# Fitting a helical minibinder to a bacterial ribonuclease P protein

How does a binder cover a surface that is partly greasy, partly charged and partly exposed backbone? That is the problem at this site on the protein component of bacterial ribonuclease P, where a helix bearing both hydrophobic and charged side chains lies beside an acidic loop and a strand.

Target sequence: MNPRSLTRQKDFQKVYLEGRKLVTRTFVLHLLPAPDDAKAVVASKKVGGAVQRNRAKRLLRHMLQAVFFPGSEATVKKTAWFVDGAGTRSLEDGEAATGLWVVAVGRRPILERNIHDVIADARAALARLDEPDRVEPDRVEPDRTEPDAGRPQQPEGH

Starting minibinder, 83 residues: MSPEEREQRGKRMLLREMERTLKVVKRLEREARDPEIKDLFRRMRILLKKQMRAVRSDEVTYRKGKAFLEAYQHHARQLEALM

Modelled complex:
């Protein structure tokens, strides 16, 4: 199943508050077990102007497709995420966590990377899920605009 | 039947299903050849045992335990398909 776009503000808040956060120099990932597969990419004004934000979003979309949806690698990672404690996280009563919500937030340094670098960064971050975390180097909060969740553009500021 | 009696009856049935699922996951762990898949089944086995204890000790409701098992079985089937 192809992931749907994550569009509701309350769903973003849930992912940001309850999801597992993985921070890299070039992006932040928020991962939350959920009843279905959904994705979003976010690039705030901190990344740059419209051209820079669109490039960041394109890189993030490609990375999400290659690493999280679809393929056998995605199955292994979704199972690992479920096992690592995501399956004990709060869901609405009766909801089974068979899917994954993924929000990717670009950081300015992504502009200096190509797609192969971004994919490698994501895979390295996921490999660290099985190890104790070190002190996180930085935290990035997403801006309040609605993220772009596919080919159609989303207006800034939603 | 009282709501409490219904809850406990559901938990007993849930635990039987969890025990059957545990047997399946133990077998898949032994049969898996890929070290990454084998390790995931090992971790799934440990997780299910923890959840069974939580159900026995009334730390989770029947509804939450059932939703957990449905997700668990889904992920186990997906991982099995990669063997």
């Amino acid at each position: 199943m192809n992931p749907r776009s994550l569009t509701r503000q309350k769903d973003f808040q849930k992912v940001y508050l309850e999801g597992r956060k993985l921070v890299t120099r070039t992006f932040v990932l928020h991962l939350l077990p959920a009843p279905d597969d959904a994705k979003a990419v976010v690039a705030s004004k901190k990344v740059g102007g419209a051209v820079q934000r669109n490039r960041a979003k394109r890189l993030l979309r490609h990375m999400l497709q290659a690493v999280f949806f679809p393929g056998s690698e995605a199955t292994v990672k979704k199972t690992a995420w479920f096992v690592d404690g995501a399956g004990t996280r709060s869901l609405e009563d009766g909801e089974a966590a068979t899917g994954l919500w993924v929000v990717a937030v670009g950081r300015r340094p992504i502009l200096e990377r190509n797609i192969h670098d971004v994919i490698a960064d994501a895979r390295a971050a996921l490999a660290r899920l099985d190890e104790p975390d070190r002190v996180e180097p930085d935290r990035v909060e997403p801006d309040r605009t609605e993220p772009d969740a596919g080919r159609p553009q989303q207006p800034e500021g939603h | 039947m009282s709501p409490e009696e219904r809850e406990q009856r559901g938990k007993r049935m849930l635990l039987r299903e969890m025990e059957r699922t545990l047997k399946v996951v133990k077998r898949l762990e032994r049969e898996a050849r890929d070290p990454e898949i084998k390790d995931l089944f090992r971790r799934m086995r440990i997780l299910l045992k923890k959840q069974m204890r939580a159900v026995r000790s009334d730390e989770v409701t029947y509804r939450k335990g059932k939703a957990f098992l449905e997700a668990y079985q889904h992920h186990a089937r997906q991982l099995e398909a990669l063997m």

The binder's second helix meets the target helix from V76 to D84. Its third helix crosses target F82 and reaches the target's D93–A97 loop and strand residue T98. Below, residues belong to the binder unless assigned to the target.

All structures and outcomes are computed rather than measured, with each substitution's effect inferred from how a model rates the predicted interface. Each candidate is made from, and compared with, the best so far, which we call the working design.

## The rim and the target helix

What does R63T+Q78R do at opposite ends of the third helix's contact face? The pair is predicted to be tolerated, leaving things about level. T63 still touches target D93 but lacks arginine's hydrogen bond to its backbone. R78 forms a hydrogen bond to target T75, which glutamine only grazes. Loss and gain may cancel, and we keep the starting design.

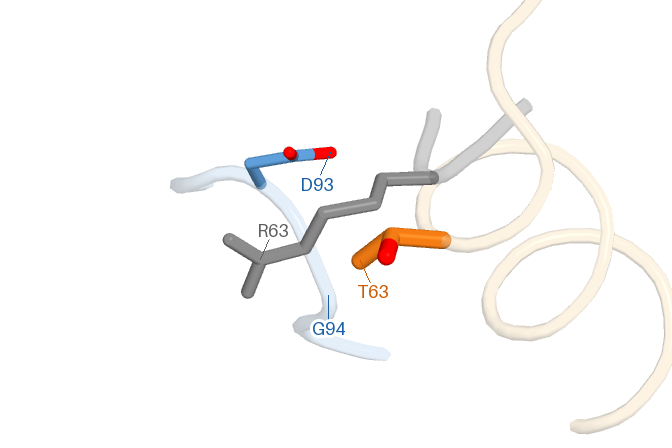
R63T beside target D93 and G94, with the old side chain gray, the new one orange and target residues blue. These views use one predicted model apiece and draw its polar contacts as dashes; the text follows the consensus of the predictions, so the two can differ.

What about L47S+Y72V, which shrinks two side chains resting on target F82? Computed binding goes up. On the second helix, serine trades leucine's packing against target F82 and V83 for a hydrogen bond to the V83 backbone, while V72 still reaches target F82. M44 now settles against target V83, and L79 against target T79, so the smaller residues may let the helices seat better. Both substitutions enter the working design.

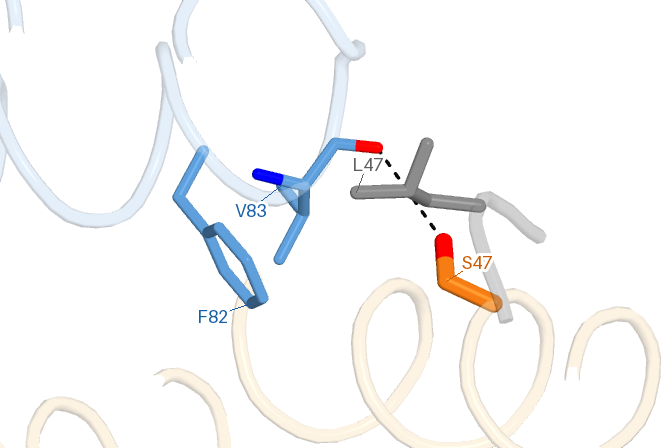
L47S with target F82 and V83.

## Along the third helix

How does E70M+H74Q+L79Y fare? The modelled interaction gets much weaker, with no reliable placement of the binder, so we can reason only from the old contacts. E70 is peripheral, but H74 hydrogen-bonds to the backbone of target T98, and L79 lies against target T79. Glutamine may fit the strand poorly, or tyrosine may crowd the helix.

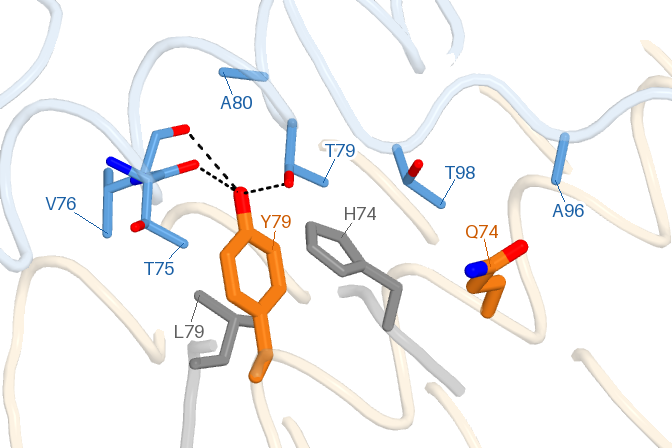
L79Y and H74Q near target V76, T79 and T98.

Suppose we make the third helix greasier with A67L+E70L+Q78A? Computed binding drops sharply, and no dependable complex emerges. E70 and Q78 only brush the target, whereas A67 sits against target G94 and E95. A methyl group can lie close to a loop's backbone where leucine may not fit.

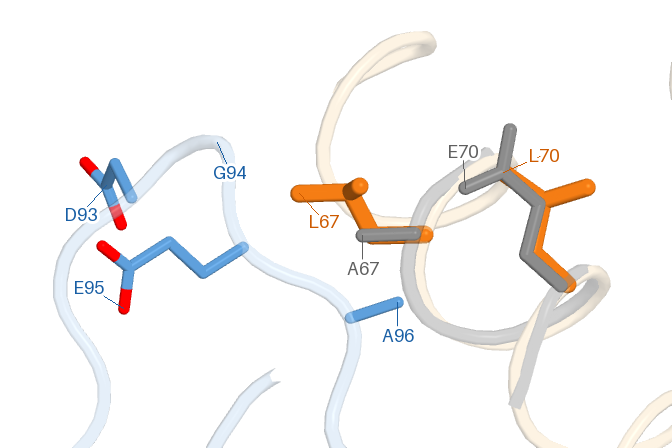
A67L and E70L along target D93 to A96.

What follows from R43V+A71E+H75Y? It is predicted to be severely damaging, leaving the binder's position uncertain. Valine cannot keep R43's salt bridge to target D84. Glutamate brings charge to where A71 meets nonpolar target F82 and A97, and tyrosine replaces a histidine hydrogen-bonded to target A97's backbone. Any of these could be responsible.

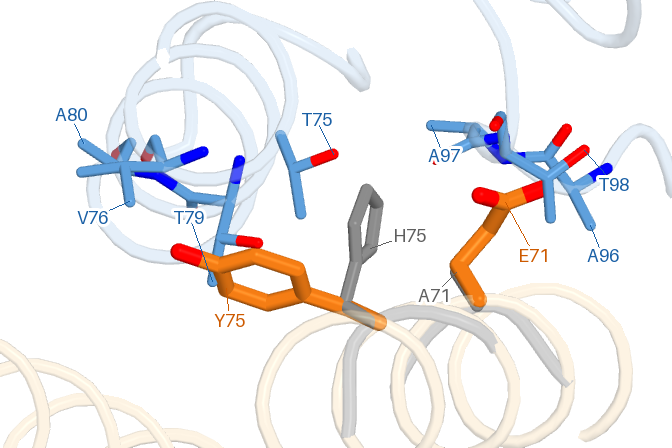
H75Y and A71E, laid onto the earlier design's pose, near target T79, A97 and T98.

## The hydrophobic face and its charged neighbors

Does that glutamate behave differently in L40Y+A71E+L82M? Again computed binding falls steeply, without a trustworthy arrangement. L40 normally covers target V76, T79 and A80, and L82 meets target S72 and T75, so either could be disturbed. Still, the recurrence of A71E suggests a cost to burying charge beside target F82.

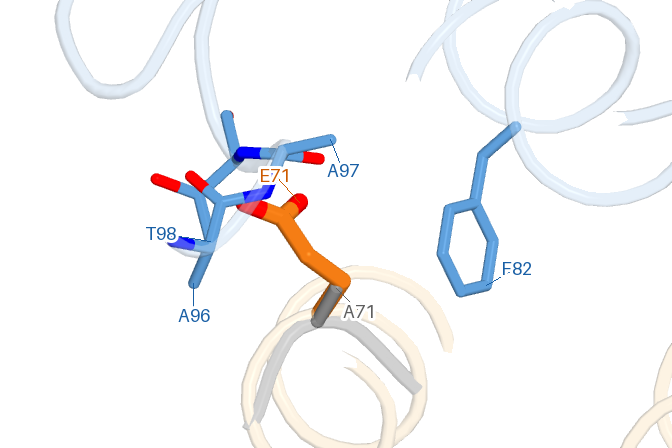
A71E, superimposed on the earlier pose, with target F82 and A97.

And if a charge is reversed, as in R43E+A67M+L79N? The modelled interaction becomes far weaker, and the new contacts cannot be read. E43 would face target D84 with like charge, M67 might crowd the loop, and N79 puts a polar amide where leucine rests on target T79.

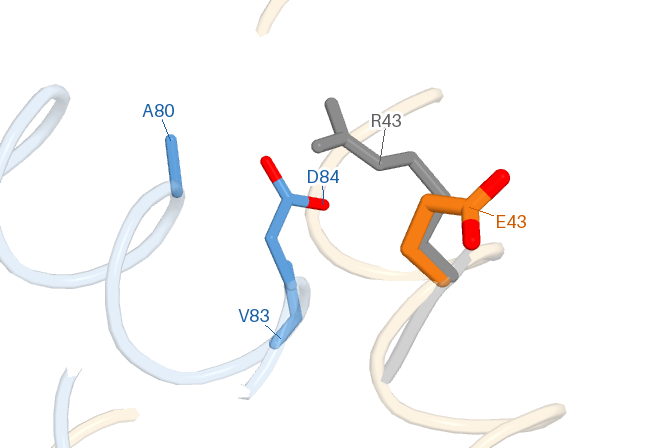
R43E, placed on the earlier pose, beside target A80, V83 and D84.

Where does L40V+R43L+Q78E take us? This combination is predicted to be advantageous. V40 keeps target T79 and A80 but releases V76. L43 stays on target V83 while giving up the salt bridge to D84, which is therefore dispensable here. E78 pairs with target K78; elsewhere, E36 gains a salt bridge to target K77, A67 reaches target A96, and L79 reaches target V76. Matching the lysines may help, but no substitution is isolated. All three carry forward.

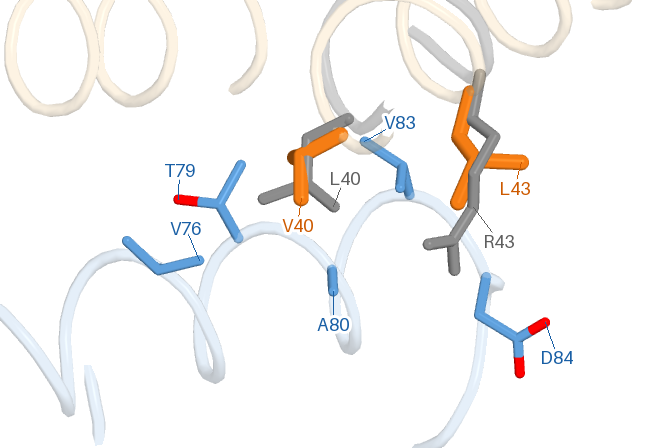
L40V and R43L against target V76, T79, A80, V83 and D84.

## The loop and the surroundings of target F82

What should we expect from I37F+R63L+A67V? Computed binding goes down a long way, and the model cannot settle on a complex. I37 scarcely reaches target V76. Leucine forfeits R63's hydrogen bond to target D93, but the R63T candidate tolerates that loss. Suspicion therefore leans toward added bulk at 67 or 37.

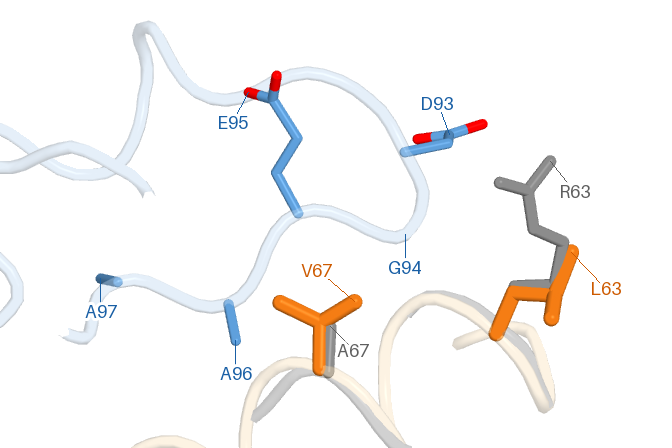
A67V and R63L, overlaid on the earlier pose, along target D93 to A97.

How about I37A+A67L+F68Y, with a smaller residue at 37? This is predicted to be highly damaging, with no credible docking. Tyrosine adds a hydroxyl to a ring touching target F82, and leucine again replaces the alanine beside target G94, E95 and A96. Crowding at the loop remains a plausible common cause.

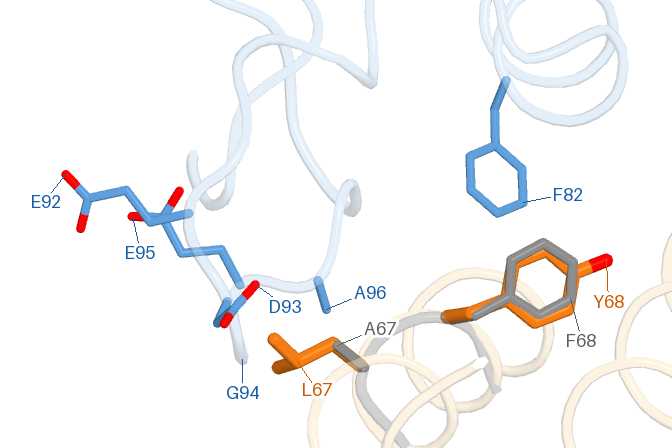
A67L and F68Y, set on the earlier pose, near target F82, G94 and E95.

What happens with M44F+R63E+F68L? The modelled interaction weakens greatly, and its geometry is unresolved. A rigid ring replaces flexible M44 against target V83, an acid approaches target D93, and F68's aromatic contact with target F82 is given up. We cannot separate these effects.

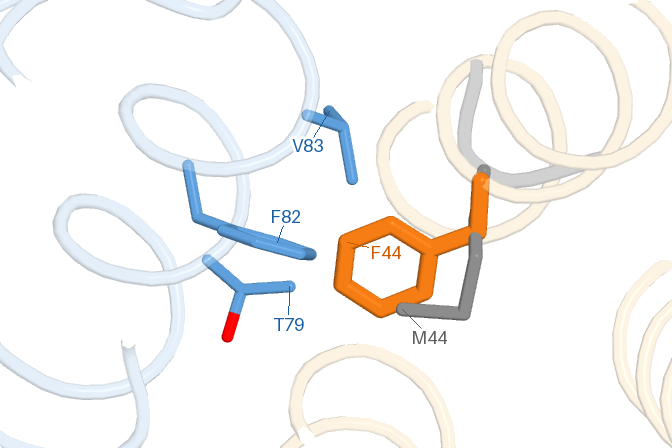
M44F, mapped onto the earlier pose, with target T79, F82 and V83.

What if bulk moves between neighbors and glutamine returns, in A71M+V72A+E78Q? Computed binding rises greatly. M71 keeps alanine's contacts with target F82 and A97 and extends to target V83 and G87, as though filling a hydrophobic hollow. A72 makes no steady contact, F68 leaves target F82, and A67 leaves target E95, while V40 gains target V76. Q78 rests on target T75 instead of bridging to K78. Methionine's reach plausibly outweighs the losses, although the credit belongs to the whole set, which becomes the working design.

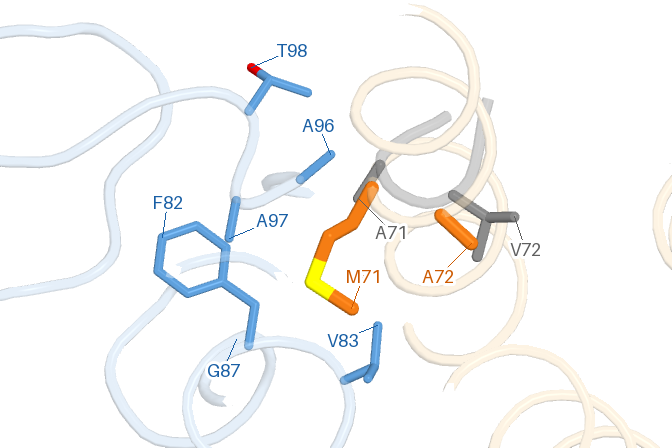
A71M and V72A near target F82, V83, G87 and A97.

## Around target V83 and out to the edges

How does the interface respond to M44L+S47A+H74P? The predicted damage is large, and no binding mode is clear. Alanine lacks the hydroxyl that S47 offers target V83's backbone, and leucine reshapes M44's contact with the same residue. Proline removes the histidine at target T98 and may also distort the third helix.

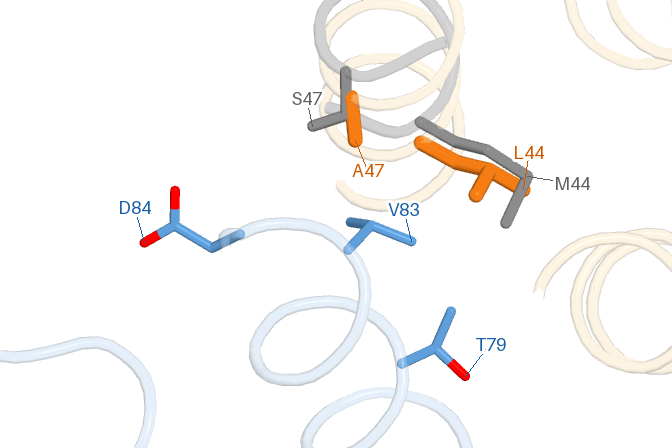
S47A and M44L, laid over the earlier pose, beside target T79, V83 and D84.

What comes of E36H+M44N, both on the second helix? Computed binding plunges, leaving the placement in doubt. Mostly neutral histidine is a poor stand-in for E36 opposite target K77, and asparagine is shorter and more polar than the methionine against target V83. Either loss could matter.

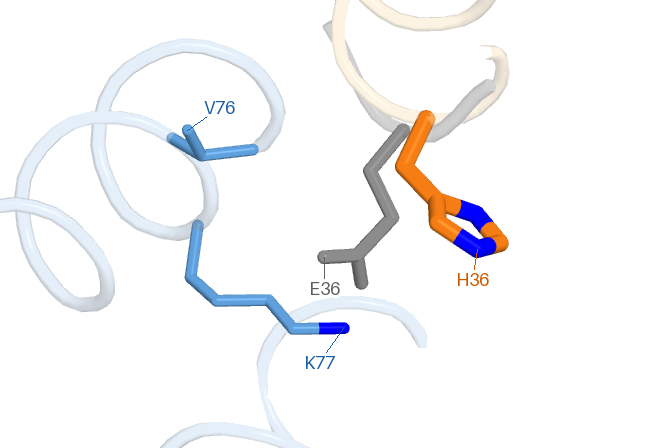
E36H, shown on the earlier pose, with target V76 and K77.

What is the effect of V40A+A67S+M71I? The modelled interaction is much weaker, with no reliable contacts to inspect. Alanine offers less surface to target V76, T79 and A80, and serine adds a hydroxyl at the loop. Isoleucine is hydrophobic, but its shorter, branched shape may miss what M71 reaches.

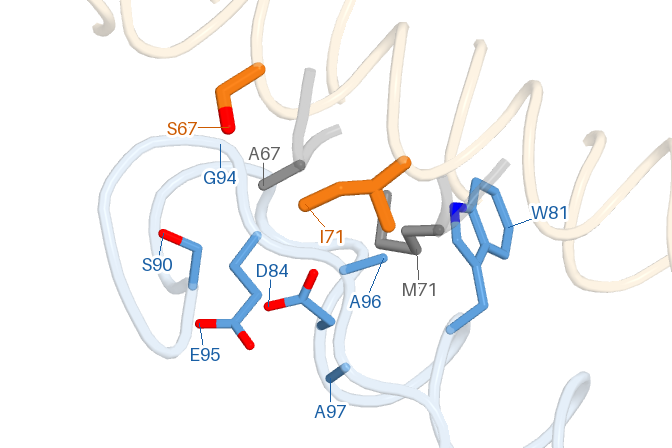
M71I and A67S with target W81, D84, G94 and A97.

And A67F+L79M+L82M, which keeps three positions nonpolar? Computed binding goes far down, and the complex is poorly defined. The methionines alter leucine packing along target S72, T75, V76 and T79, while phenylalanine may be too large beside target G94 and A96.

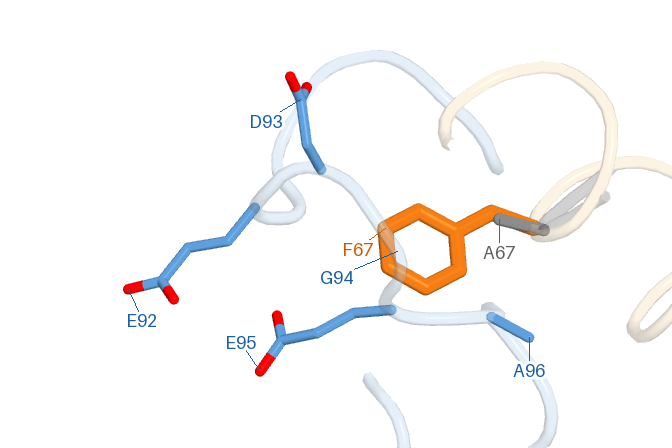
A67F, transferred onto the earlier pose, along target E92 to A96.

## The whole interface

The best design overall is the A71M+V72A+E78Q candidate, predicted to bind far better than the start and modelled with a confident interface. Its net changes are L40V+R43L+L47S+A71M+Y72A.

Final sequence: MSPEEREQRGKRMLLREMERTLKVVKRLEREARDPEIKDVFRLMRISLKKQMRAVRSDEVTYRKGKAFLEMAQHHARQLEALM

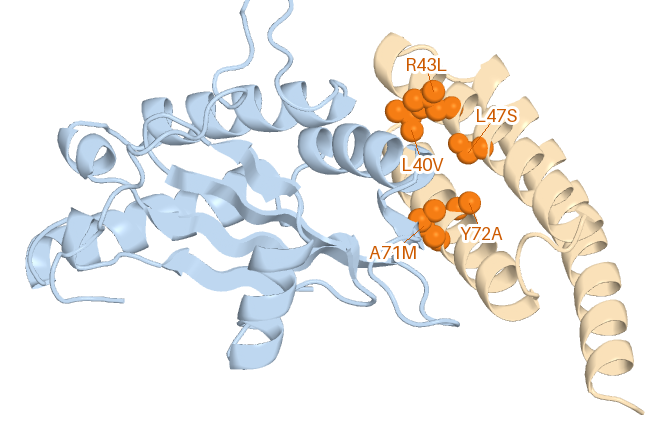
The final complex, with the target pale blue, the binder pale orange and side chains that differ from the start as orange spheres.

So what does this target want? The predictions favor a fitted nonpolar center: long, flexible M71 against target F82 and V83, with V40, L43, M44, L79 and L82 along the target helix and a small residue at 72. Around it, they favor polar partners for exposed backbone, with S47 at target V83, H74 at target T98 and, less strictly, R63 at target D93. H75's ring lies against target T79, F82 and T98, while E36 and K64 complement the charges of target K77 and D93.

The predictions argue against enlarging A67, placing acids at 71 or opposite the target's aspartates, and replacing M44, H74 or L79. Each of those warnings comes from combined substitutions, so it describes a pattern and does not establish a single cause.